# Mutating a helical minibinder against a GatB/YqeY domain

The helical surface of this bacterial GatB/YqeY domain-containing protein posed a mixed chemical problem: methionines and threonines lay among charged side chains, which are costly to bury without a partner. All structures and binding results here came from computation, and none was measured.

Target sequence: MVDDGSAMSTNLEAQLREQLTAAIKAKDLRTANLIRMINTKIMERRTAKGFTGTVDDALILDVIATYKKSMEKARAEYASAGERGKEQIAEIEFEVAWCSKFLPQGLSEAELREAVVKVVAELPSKDPKMAGRVIGAIKKQFGDRADAQLAKKFAEEELAKG

Starting binder: MSERERRLRYAFRMVLRLNRRLRQLYVDLRRAKRAGDRAEAERVEAEIGRLLRQYIYYMALIEELLAQGQ

Backbone model:
């Protein structure tokens, strides 16, 4: 296990370090502070009970995804605050956009529908009661890349054909 | 809970608090610059510098404490 790629399944860690350095040189204080916040949360994961590995890309992506979800929830709170909320929403949107650059792109509607059709075709019968199994299989295969509302819609539509 | 774990928790609380204060200060700095308020911009930049030095200190402490636990 001397392969830099294997021991450093932290290609993202190097990217974050490079982006922080570049942000500091460019005097991009927003980006620098955001990366420092992400780094703090990564470090916090290292101290959590049950942590048994190294910081790898999967852990970093989970930190970024969790942070993005927190910001999306906070956005709803500021949406009702009028003009004062506009500055906070702008910061949240900047941070959400930054996080999104690292996260896997979601399936298109066409890709998701095709996946649902394939799962339904493998069922012993096209019973509408199977919708949960179809949705579960889609989530197991694609995780957060599959839009849950669209997956449910497509599963129900496809099962209704049988 | 060990003394090392207690110090780690404290250091993380401090770093998270510093990050939140720095985030607000960056907003304040942009506002001051847009308004052309040079005195306020300089004051905020000085405060950012002070808080960044504290952030660096606590991050280094966290690294040291993690190394002791290996």
């Amino acid at each position: 296990m001397v392969d830099d790629g294997s021991a450093m399944s932290t290609n993202l860690e190097a990217q974050l370090r490079e982006q922080l350095t570049a942000a500091i040189k460019a005097k991009d204080l927003r980006t620098a502070n955001l990366i420092r916040m992400i780094n703090t949360k990564i470090m916090e994961r290292r101290t959590a009970k049950g942590f048994t590995g190294t910081v790898d890309d999967a852990l970093i992506l989970d930190v970024i995804a969790t942070y993005k979800k927190s910001m999306e929830k906070a956005r709803a709170e500021y949406a009702s605050a009028g003009e004062r909320g506009k500055e906070q929403i702008a910061e949240i949107e900047f941070e959400v956009a930054w996080c999104s650059k690292f996260l896997p792109q979601g399936l298109s509607e066409a890709e998701l529908r095709e996946a649902v059709v394939k799962v339904v075709a493998e069922l012993p019968s096209k019973d509408p009661k199977m919708a949960g199994r179809v949705i579960g299989a889609i989530k197991k295969q694609f995780g957060d890349r599959a839009d849950a509302q669209l997956a449910k819609k497509f599963a129900e539509e496809e099962l209704a054909k049988g | 809970m060990s003394e090392r774990e207690r110090r780690l928790r404290y250091a993380f609380r401090m770093v998270l608090r510093l990050n939140r204060r720095l985030r607000q200060l960056y907003v304040d700095l942009r506002r001051a610059k847009r308004a052309g308020d040079r005195a306020e911009a300089e004051r905020v930049e000085a405060e950012i510098g002070r808080l960044l030095r504290q952030y660096i200190y606590y991050m280094a402490l966290i690294e040291e404490l993690l190394a002791q636990g290996q």

Each round mutated the reference, meaning the best design so far. Residues belong to the binder unless labelled as the target's. Positions 8–34 lay in its first helix and 52–66 in its second.

## Round 1: p.Tyr26Leu/p.Leu29Met/p.Glu63Asp

Tyr26 rested on target Leu29 and Asn33, Leu29 grazed target Leu29, and Glu63 met target Met43 and Arg46. Computed binding was essentially unchanged, so the reference stayed. Leu26 kept tyrosine's partners, Met29 packed against target Leu29, and Asp63 paired with target Arg17 and Arg46. The binder shifted, and gains possibly offset losses.

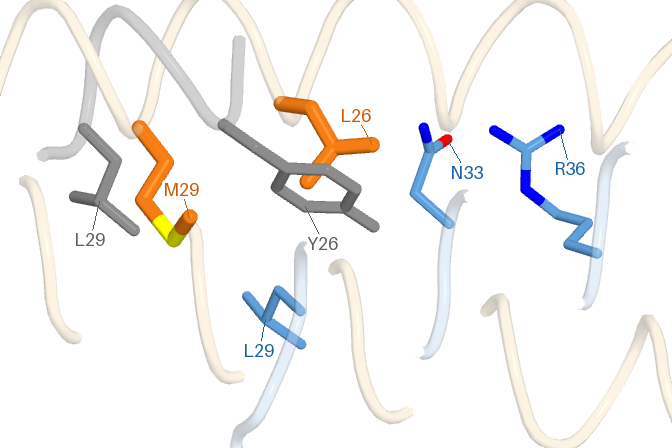
p.Tyr26Leu/p.Leu29Met, with old side chains gray, new ones orange, and target Leu29, Asn33 and Arg36 blue. The close-ups each come from a single predicted structure, whose polar contacts are dashed; only those that persist from model to model count as bonds in the text.

## Round 2: p.Asn19Gln/p.Tyr55Met

Asn19 touched target Met37 and hydrogen-bonded to target Thr40, while Tyr55 lay against target Arg36. The variant came out ahead in the prediction and became the reference. Both positions kept their partners, and Gln19 added backbone-mediated hydrogen bonds with target Asn33 and Arg36. The longer amide or the slimmer methionine may have improved the fit.

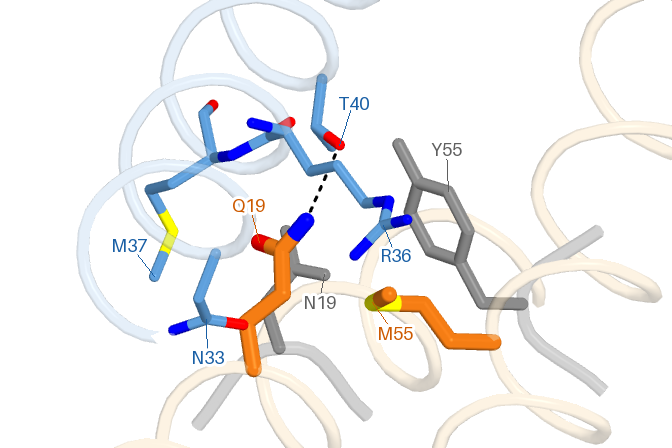
p.Asn19Gln/p.Tyr55Met beside target Asn33, Arg36, Met37 and Thr40.

## Round 3: p.Glu63Ala/p.Leu66Ala

Both original side chains leaned on target Met43. The calculation showed no real preference, and neither mutation was kept. Ala63 lost steady contact and Ala66 only brushed the target, suggesting that this end of the second helix contributed little.

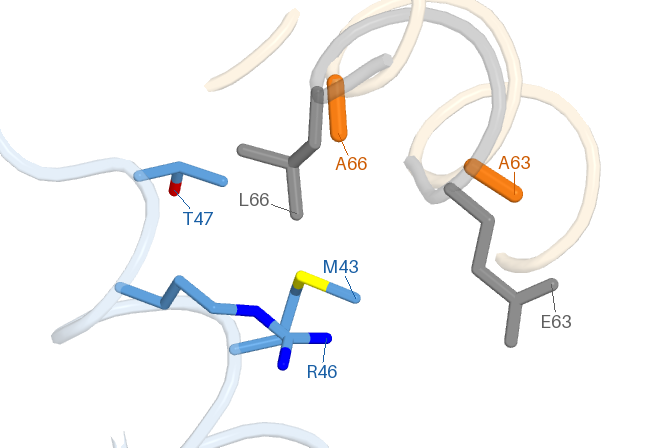
p.Glu63Ala/p.Leu66Ala near target Met43, Arg46 and Thr47.

## Round 4: p.Arg30Leu/p.Arg34Ser/p.Leu66Asn

Arg30 and Arg34 formed salt bridges with target Glu91 and Glu87, respectively, and Leu66 touched target Met43. Computed binding went down sharply. Both bridges vanished, while Asn66 settled against target Thr47. Losing Arg30 beside this acidic patch was a plausible cause, though it was not tested alone.

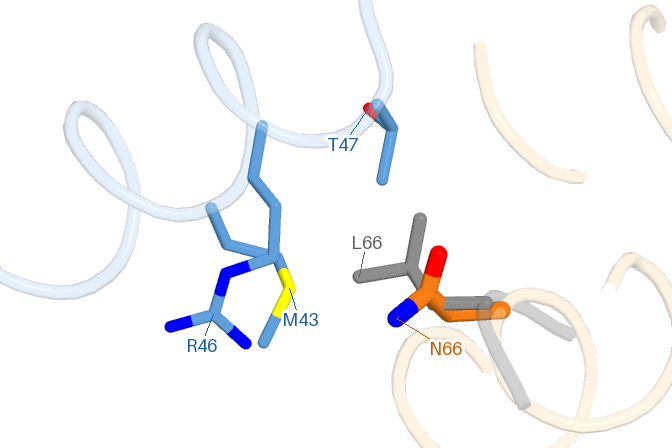
p.Leu66Asn with target Met43, Arg46 and Thr47.

## Round 5: p.Leu16Asp/p.Tyr26Trp

Leu16 contacted target Thr40, and Tyr26 covered target Leu29, Arg30 and Asn33. This design was predicted to bind more tightly, and both mutations were carried forward. Asp16 formed a salt bridge with target Lys41, while Trp26 exchanged target Asn33 for Glu91. The charge pair, the broader ring or both could have helped.

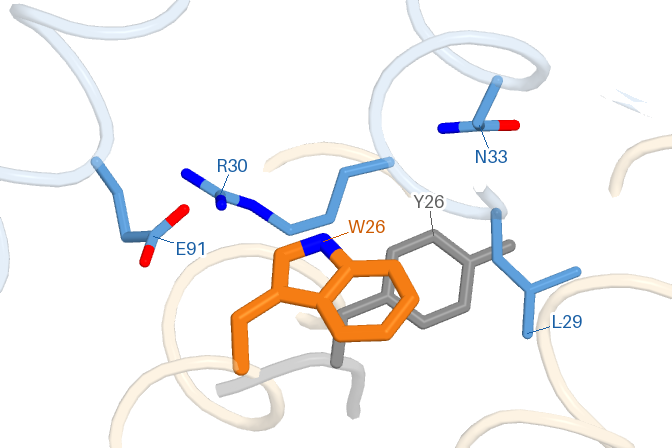
p.Tyr26Trp among target Leu29, Arg30, Asn33 and Glu91.

## Round 6: p.Gln19Asn/p.Val27Ala/p.Ile56Gly

Gln19 hydrogen-bonded to target Asn33 and Glu95, Val27 touched target Glu87, and Ile56 met target Arg36. The calculation favored the trio, making it the reference. The restored Asn19 bonded to target Asn33 and Tyr67, Ala27 fitted against target Glu87 and Gln88, and Gly56 had no steady partner. Smaller side chains perhaps let the helices seat better, since Arg30 also gained a bridge to target Glu87.

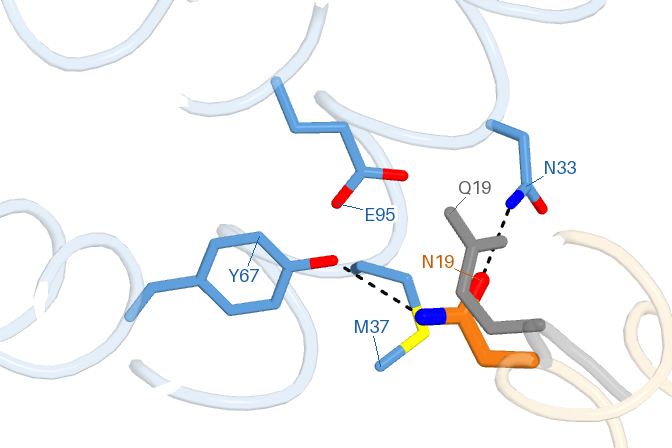
p.Gln19Asn with target Asn33, Met37, Tyr67 and Glu95.

## Round 7: p.Leu52His/p.Met55Tyr/p.Ile62Gln

Leu52, Met55 and Ile62 lay against target Asn33, Met37 and Met43, respectively. The variant was expected to be a much weaker binder. All three replacements made hydrogen bonds, but Asn19 lost its bond to target Asn33. The new bonds may not have repaid the cost of stripping water from polar groups.

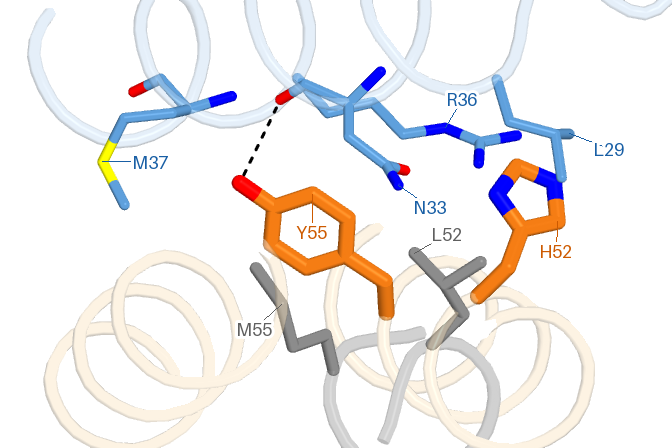
p.Leu52His/p.Met55Tyr beside target Leu29, Asn33, Arg36 and Met37.

## Round 8: p.Arg30Met/p.Ile62Glu

Arg30 bridged target Glu87 and Glu91, and Ile62 touched target Met43. The pair came out far behind in the prediction. Met30 kept only packing against target Glu87, while Glu62 hydrogen-bonded to target Thr40. Lost charge pairing, or a carboxylate pressed against target Met43, probably outweighed that bond.

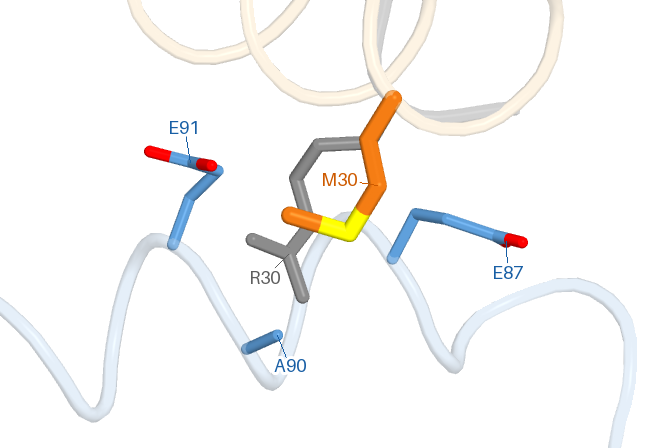
p.Arg30Met near target Glu87, Ala90 and Glu91.

## Round 9: p.Arg23Glu/p.Trp26Thr

Arg23 engaged target Tyr67, Met71 and Glu95, while Trp26 spanned target Leu29, Arg30, Asn33 and Glu91. Computed binding fell steeply. No reliable bound arrangement emerged, so the new contacts were unknown. Repulsion between Glu23 and target Glu95 was one possible cause, and threonine's short reach another.

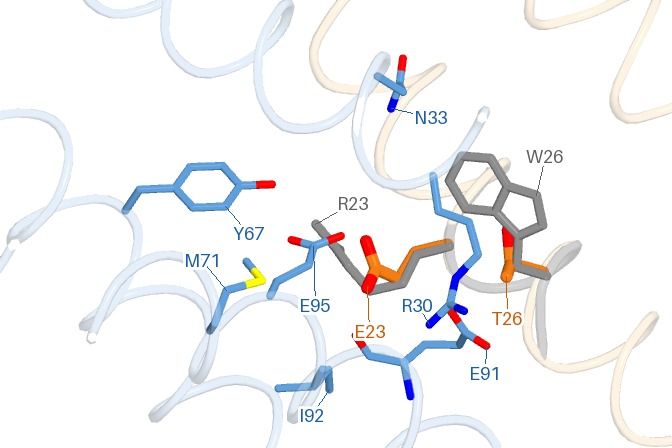
p.Arg23Glu/p.Trp26Thr laid onto the reference's pose, with target Arg30, Asn33, Tyr67, Met71, Glu91 and Glu95.

## Round 10: p.Trp26Arg/p.Arg31Ala

Trp26 lay across target Leu29, Arg30, Asn33 and Glu91, and Arg31 rested on target Glu87. The prediction was roughly a tie, leaving the reference in place. Arg26 still reached target Arg30 and Glu91, while Ala31 made scant contact. A long side chain could apparently stand in for the ring.

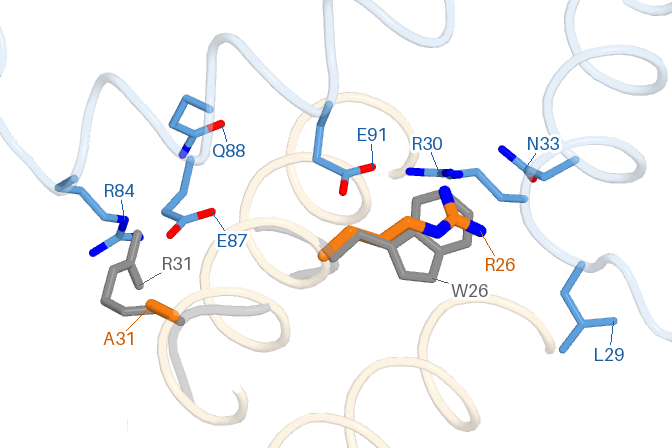
p.Trp26Arg/p.Arg31Ala with target Leu29, Arg30, Asn33, Glu87 and Glu91.

## Round 11: p.Val15Arg/p.Arg31Tyr/p.Leu52Thr

Val15, Arg31 and Leu52 contacted target Met37, Glu87 and Asn33, respectively. The calculation strongly disfavored this combination. Arg15 bridged to target Glu44 but approached target Lys41, Tyr31 met target Arg84 and Glu87, and Thr52 hardly reached the surface. Phe12 lost its packing against target Thr40, Met43 and Thr47, possibly displaced by the bulky arginine.

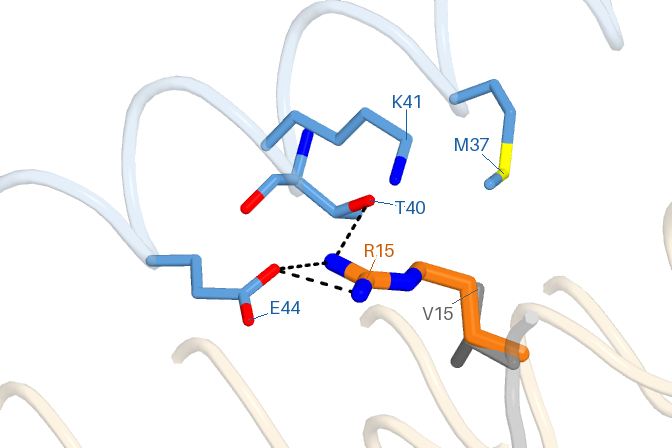
p.Val15Arg among target Met37, Thr40, Lys41 and Glu44.

## Round 12: p.Arg23Lys/p.Gln70Leu

Arg23 bonded to target Tyr67 and Glu95, whereas Gln70, in the terminal loop, had no steady partner. Computed binding held about level, and the reference stayed. Lys23 lost the hydrogen bond to target Tyr67 but kept the salt bridge, suggesting that charge mattered more. Leu70 remained unengaged.

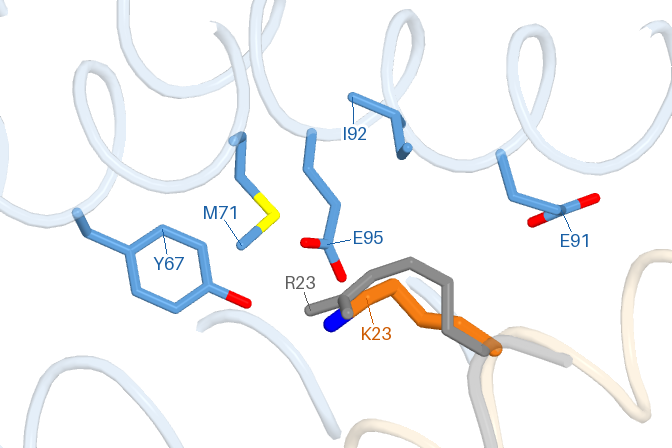
p.Arg23Lys beside target Tyr67, Met71 and Glu95.

## Round 13: p.Phe12Asn/p.Arg31Asp

Phe12 nestled among target Thr40, Met43, Glu44 and Thr47, and Arg31 touched target Glu87. The variant was predicted to bind far more weakly. It could not be placed with confidence, leaving no contacts to interpret. Losing the ring's nonpolar surface seemed the likelier cause, although Asp31 might have contributed.

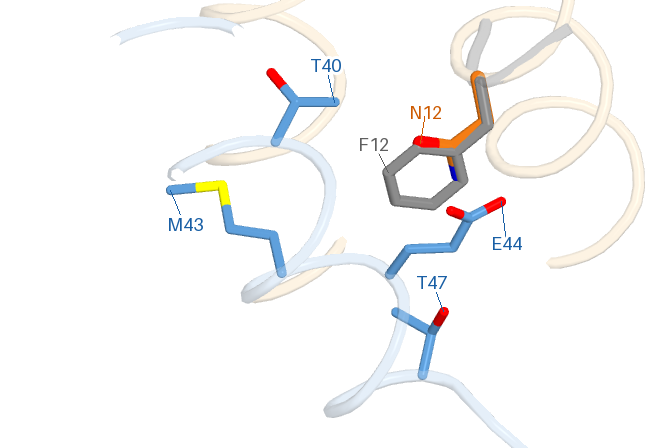
p.Phe12Asn with target Thr40, Met43, Glu44 and Thr47.

## Round 14: p.Trp26Phe/p.Arg31Leu

Trp26 covered target Leu29, Arg30, Asn33 and Glu91, with Arg31 against target Glu87. Predicted binding scarcely moved, so neither mutation was adopted. Phe26 kept those partners except target Asn33, and Leu31 lay along target Glu83, Arg84 and Glu87. The smaller ring appeared sufficient.

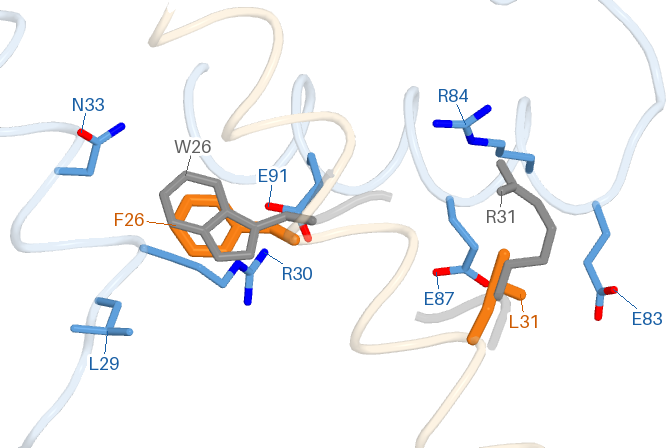
p.Trp26Phe/p.Arg31Leu near target Leu29, Arg30, Glu83, Arg84, Glu87 and Glu91.

## Round 15: p.Leu8Phe/p.Phe12Glu/p.Leu66Glu

Leu8 skimmed target Thr47, while Phe12 and Leu66 shared the patch around target Met43 and Thr47. This design finished far behind in the prediction. Phe8 packed against target Thr47 and Glu66 paired with target Arg46, but Glu12 touched only target Glu44. Trading aromatic packing for like-charge repulsion probably dominated.

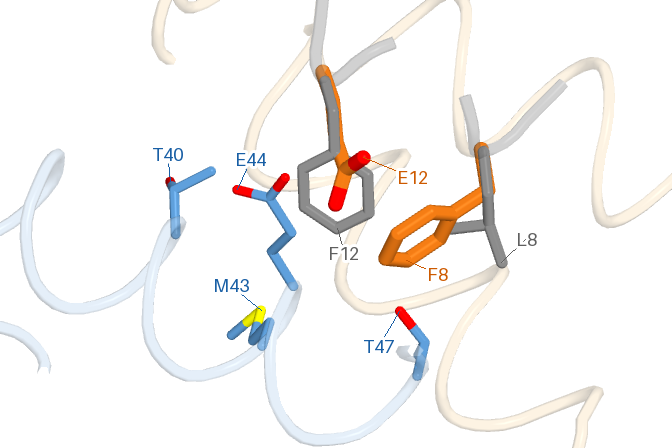
p.Leu8Phe/p.Phe12Glu beside target Thr40, Met43, Glu44 and Thr47.

## Round 16: p.Gln24Thr/p.Asp28Gln

Gln24 hydrogen-bonded to target Gln88, and Asp28 lacked a steady partner. Expected affinity was similar, and the reference was retained. Thr24 lost the bond and Gln28 stayed free. Water may have replaced that bond at little cost.

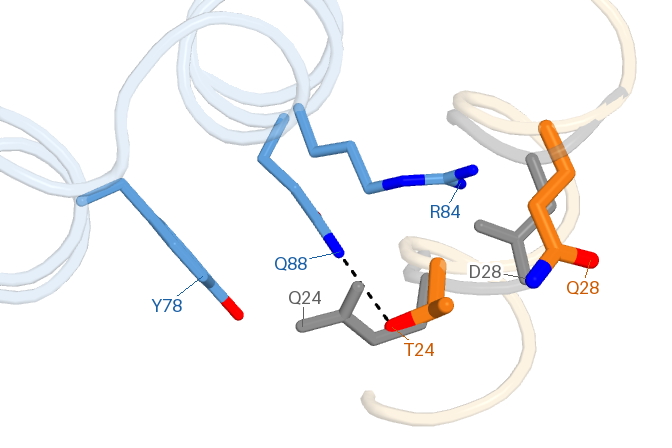
p.Gln24Thr/p.Asp28Gln with target Tyr78, Arg84 and Gln88.

## Round 17: p.Phe12His/p.Ala27Val/p.Leu66Phe

Phe12 and Leu66 both contacted target Met43 and Thr47, while Ala27 faced target Glu87 and Gln88. Computed binding dropped substantially. His12 hydrogen-bonded to target Thr47 and Val27 added target Glu91, but neither His12 nor Phe66 packed against target Met43. Uncovering that methionine, or crowding by valine, could explain the drop.

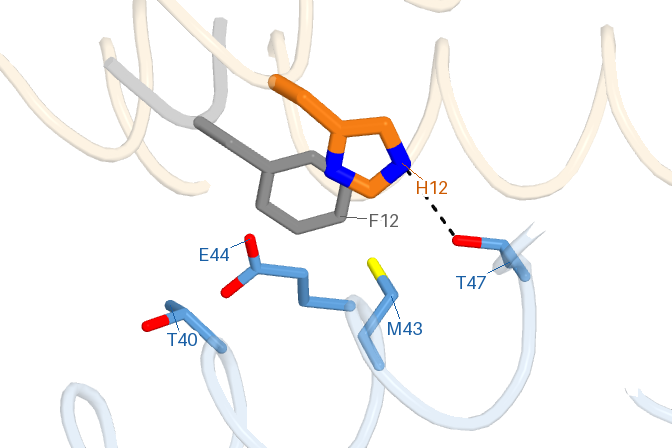
p.Phe12His among target Thr40, Met43, Glu44 and Thr47.

## Round 18: p.Gln24Glu/p.Arg34Glu

Gln24 bonded to target Gln88, and Arg34 bridged target Glu83 and Glu87. The calculation rated the variant about equal, and it was not kept. Glu24 made only glancing contact and Glu34 nothing steady. These peripheral salt bridges were apparently dispensable, perhaps because solvent screened them.

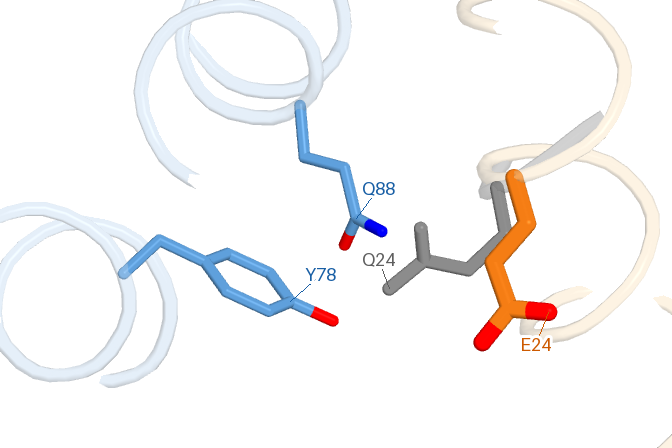
p.Gln24Glu near target Tyr78 and Gln88.

## Round 19: p.Asp28Thr/p.Arg31Glu

Asp28 had no lasting contact, and Arg31 leaned on target Glu87. No clear change in binding was predicted, so the reference stood. Thr28 remained free and Glu31 still touched target Glu87, suggesting that charge mattered little at position 31.

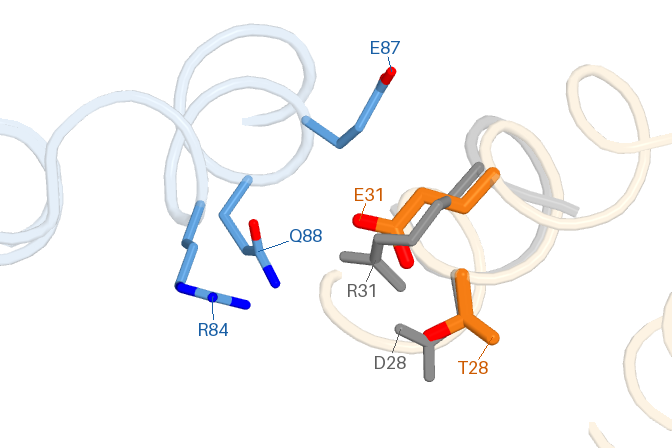
p.Asp28Thr/p.Arg31Glu beside target Arg84, Glu87 and Gln88.

## The final design and what the predictions favored

The best design came from round 6 and carried p.Leu16Asp/p.Tyr26Trp/p.Val27Ala/p.Tyr55Met/p.Ile56Gly, with position 19 back at asparagine. It was predicted to bind far more tightly than the start, through a confidently modelled interface.

Final binder: MSERERRLRYAFRMVDRLNRRLRQLWADLRRAKRAGDRAEAERVEAEIGRLLRQMGYYMALIEELLAQGQ

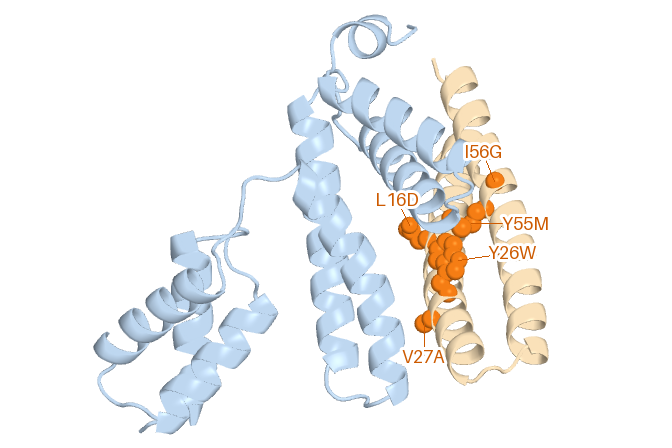
The final complex, with the target pale blue, the binder pale orange, and side chains differing from the start as orange spheres.

Because mutations always came in groups, individual roles remained inferences. The predictions favored three apparent anchors: a nonpolar ring at position 12 against target Met43, arginine or lysine at 23 facing target Glu95, and arginine at 30 pairing with target Glu87 and Glu91. Around them, the favored design had a compact Val15, Asp16 opposite target Lys41, an amide at 19, a large side chain at 26, small residues at 27 and 56, and nonpolar packing at 52, 55 and 62. Positions 24, 28, 31, 34, 63 and 70 tolerated change.

The calculations disfavored combinations that made position 12 polar, removed the positive charge at 23 or 30, put arginine at 15, or replaced the second helix's central packing with polar groups, even when new hydrogen bonds or salt bridges formed.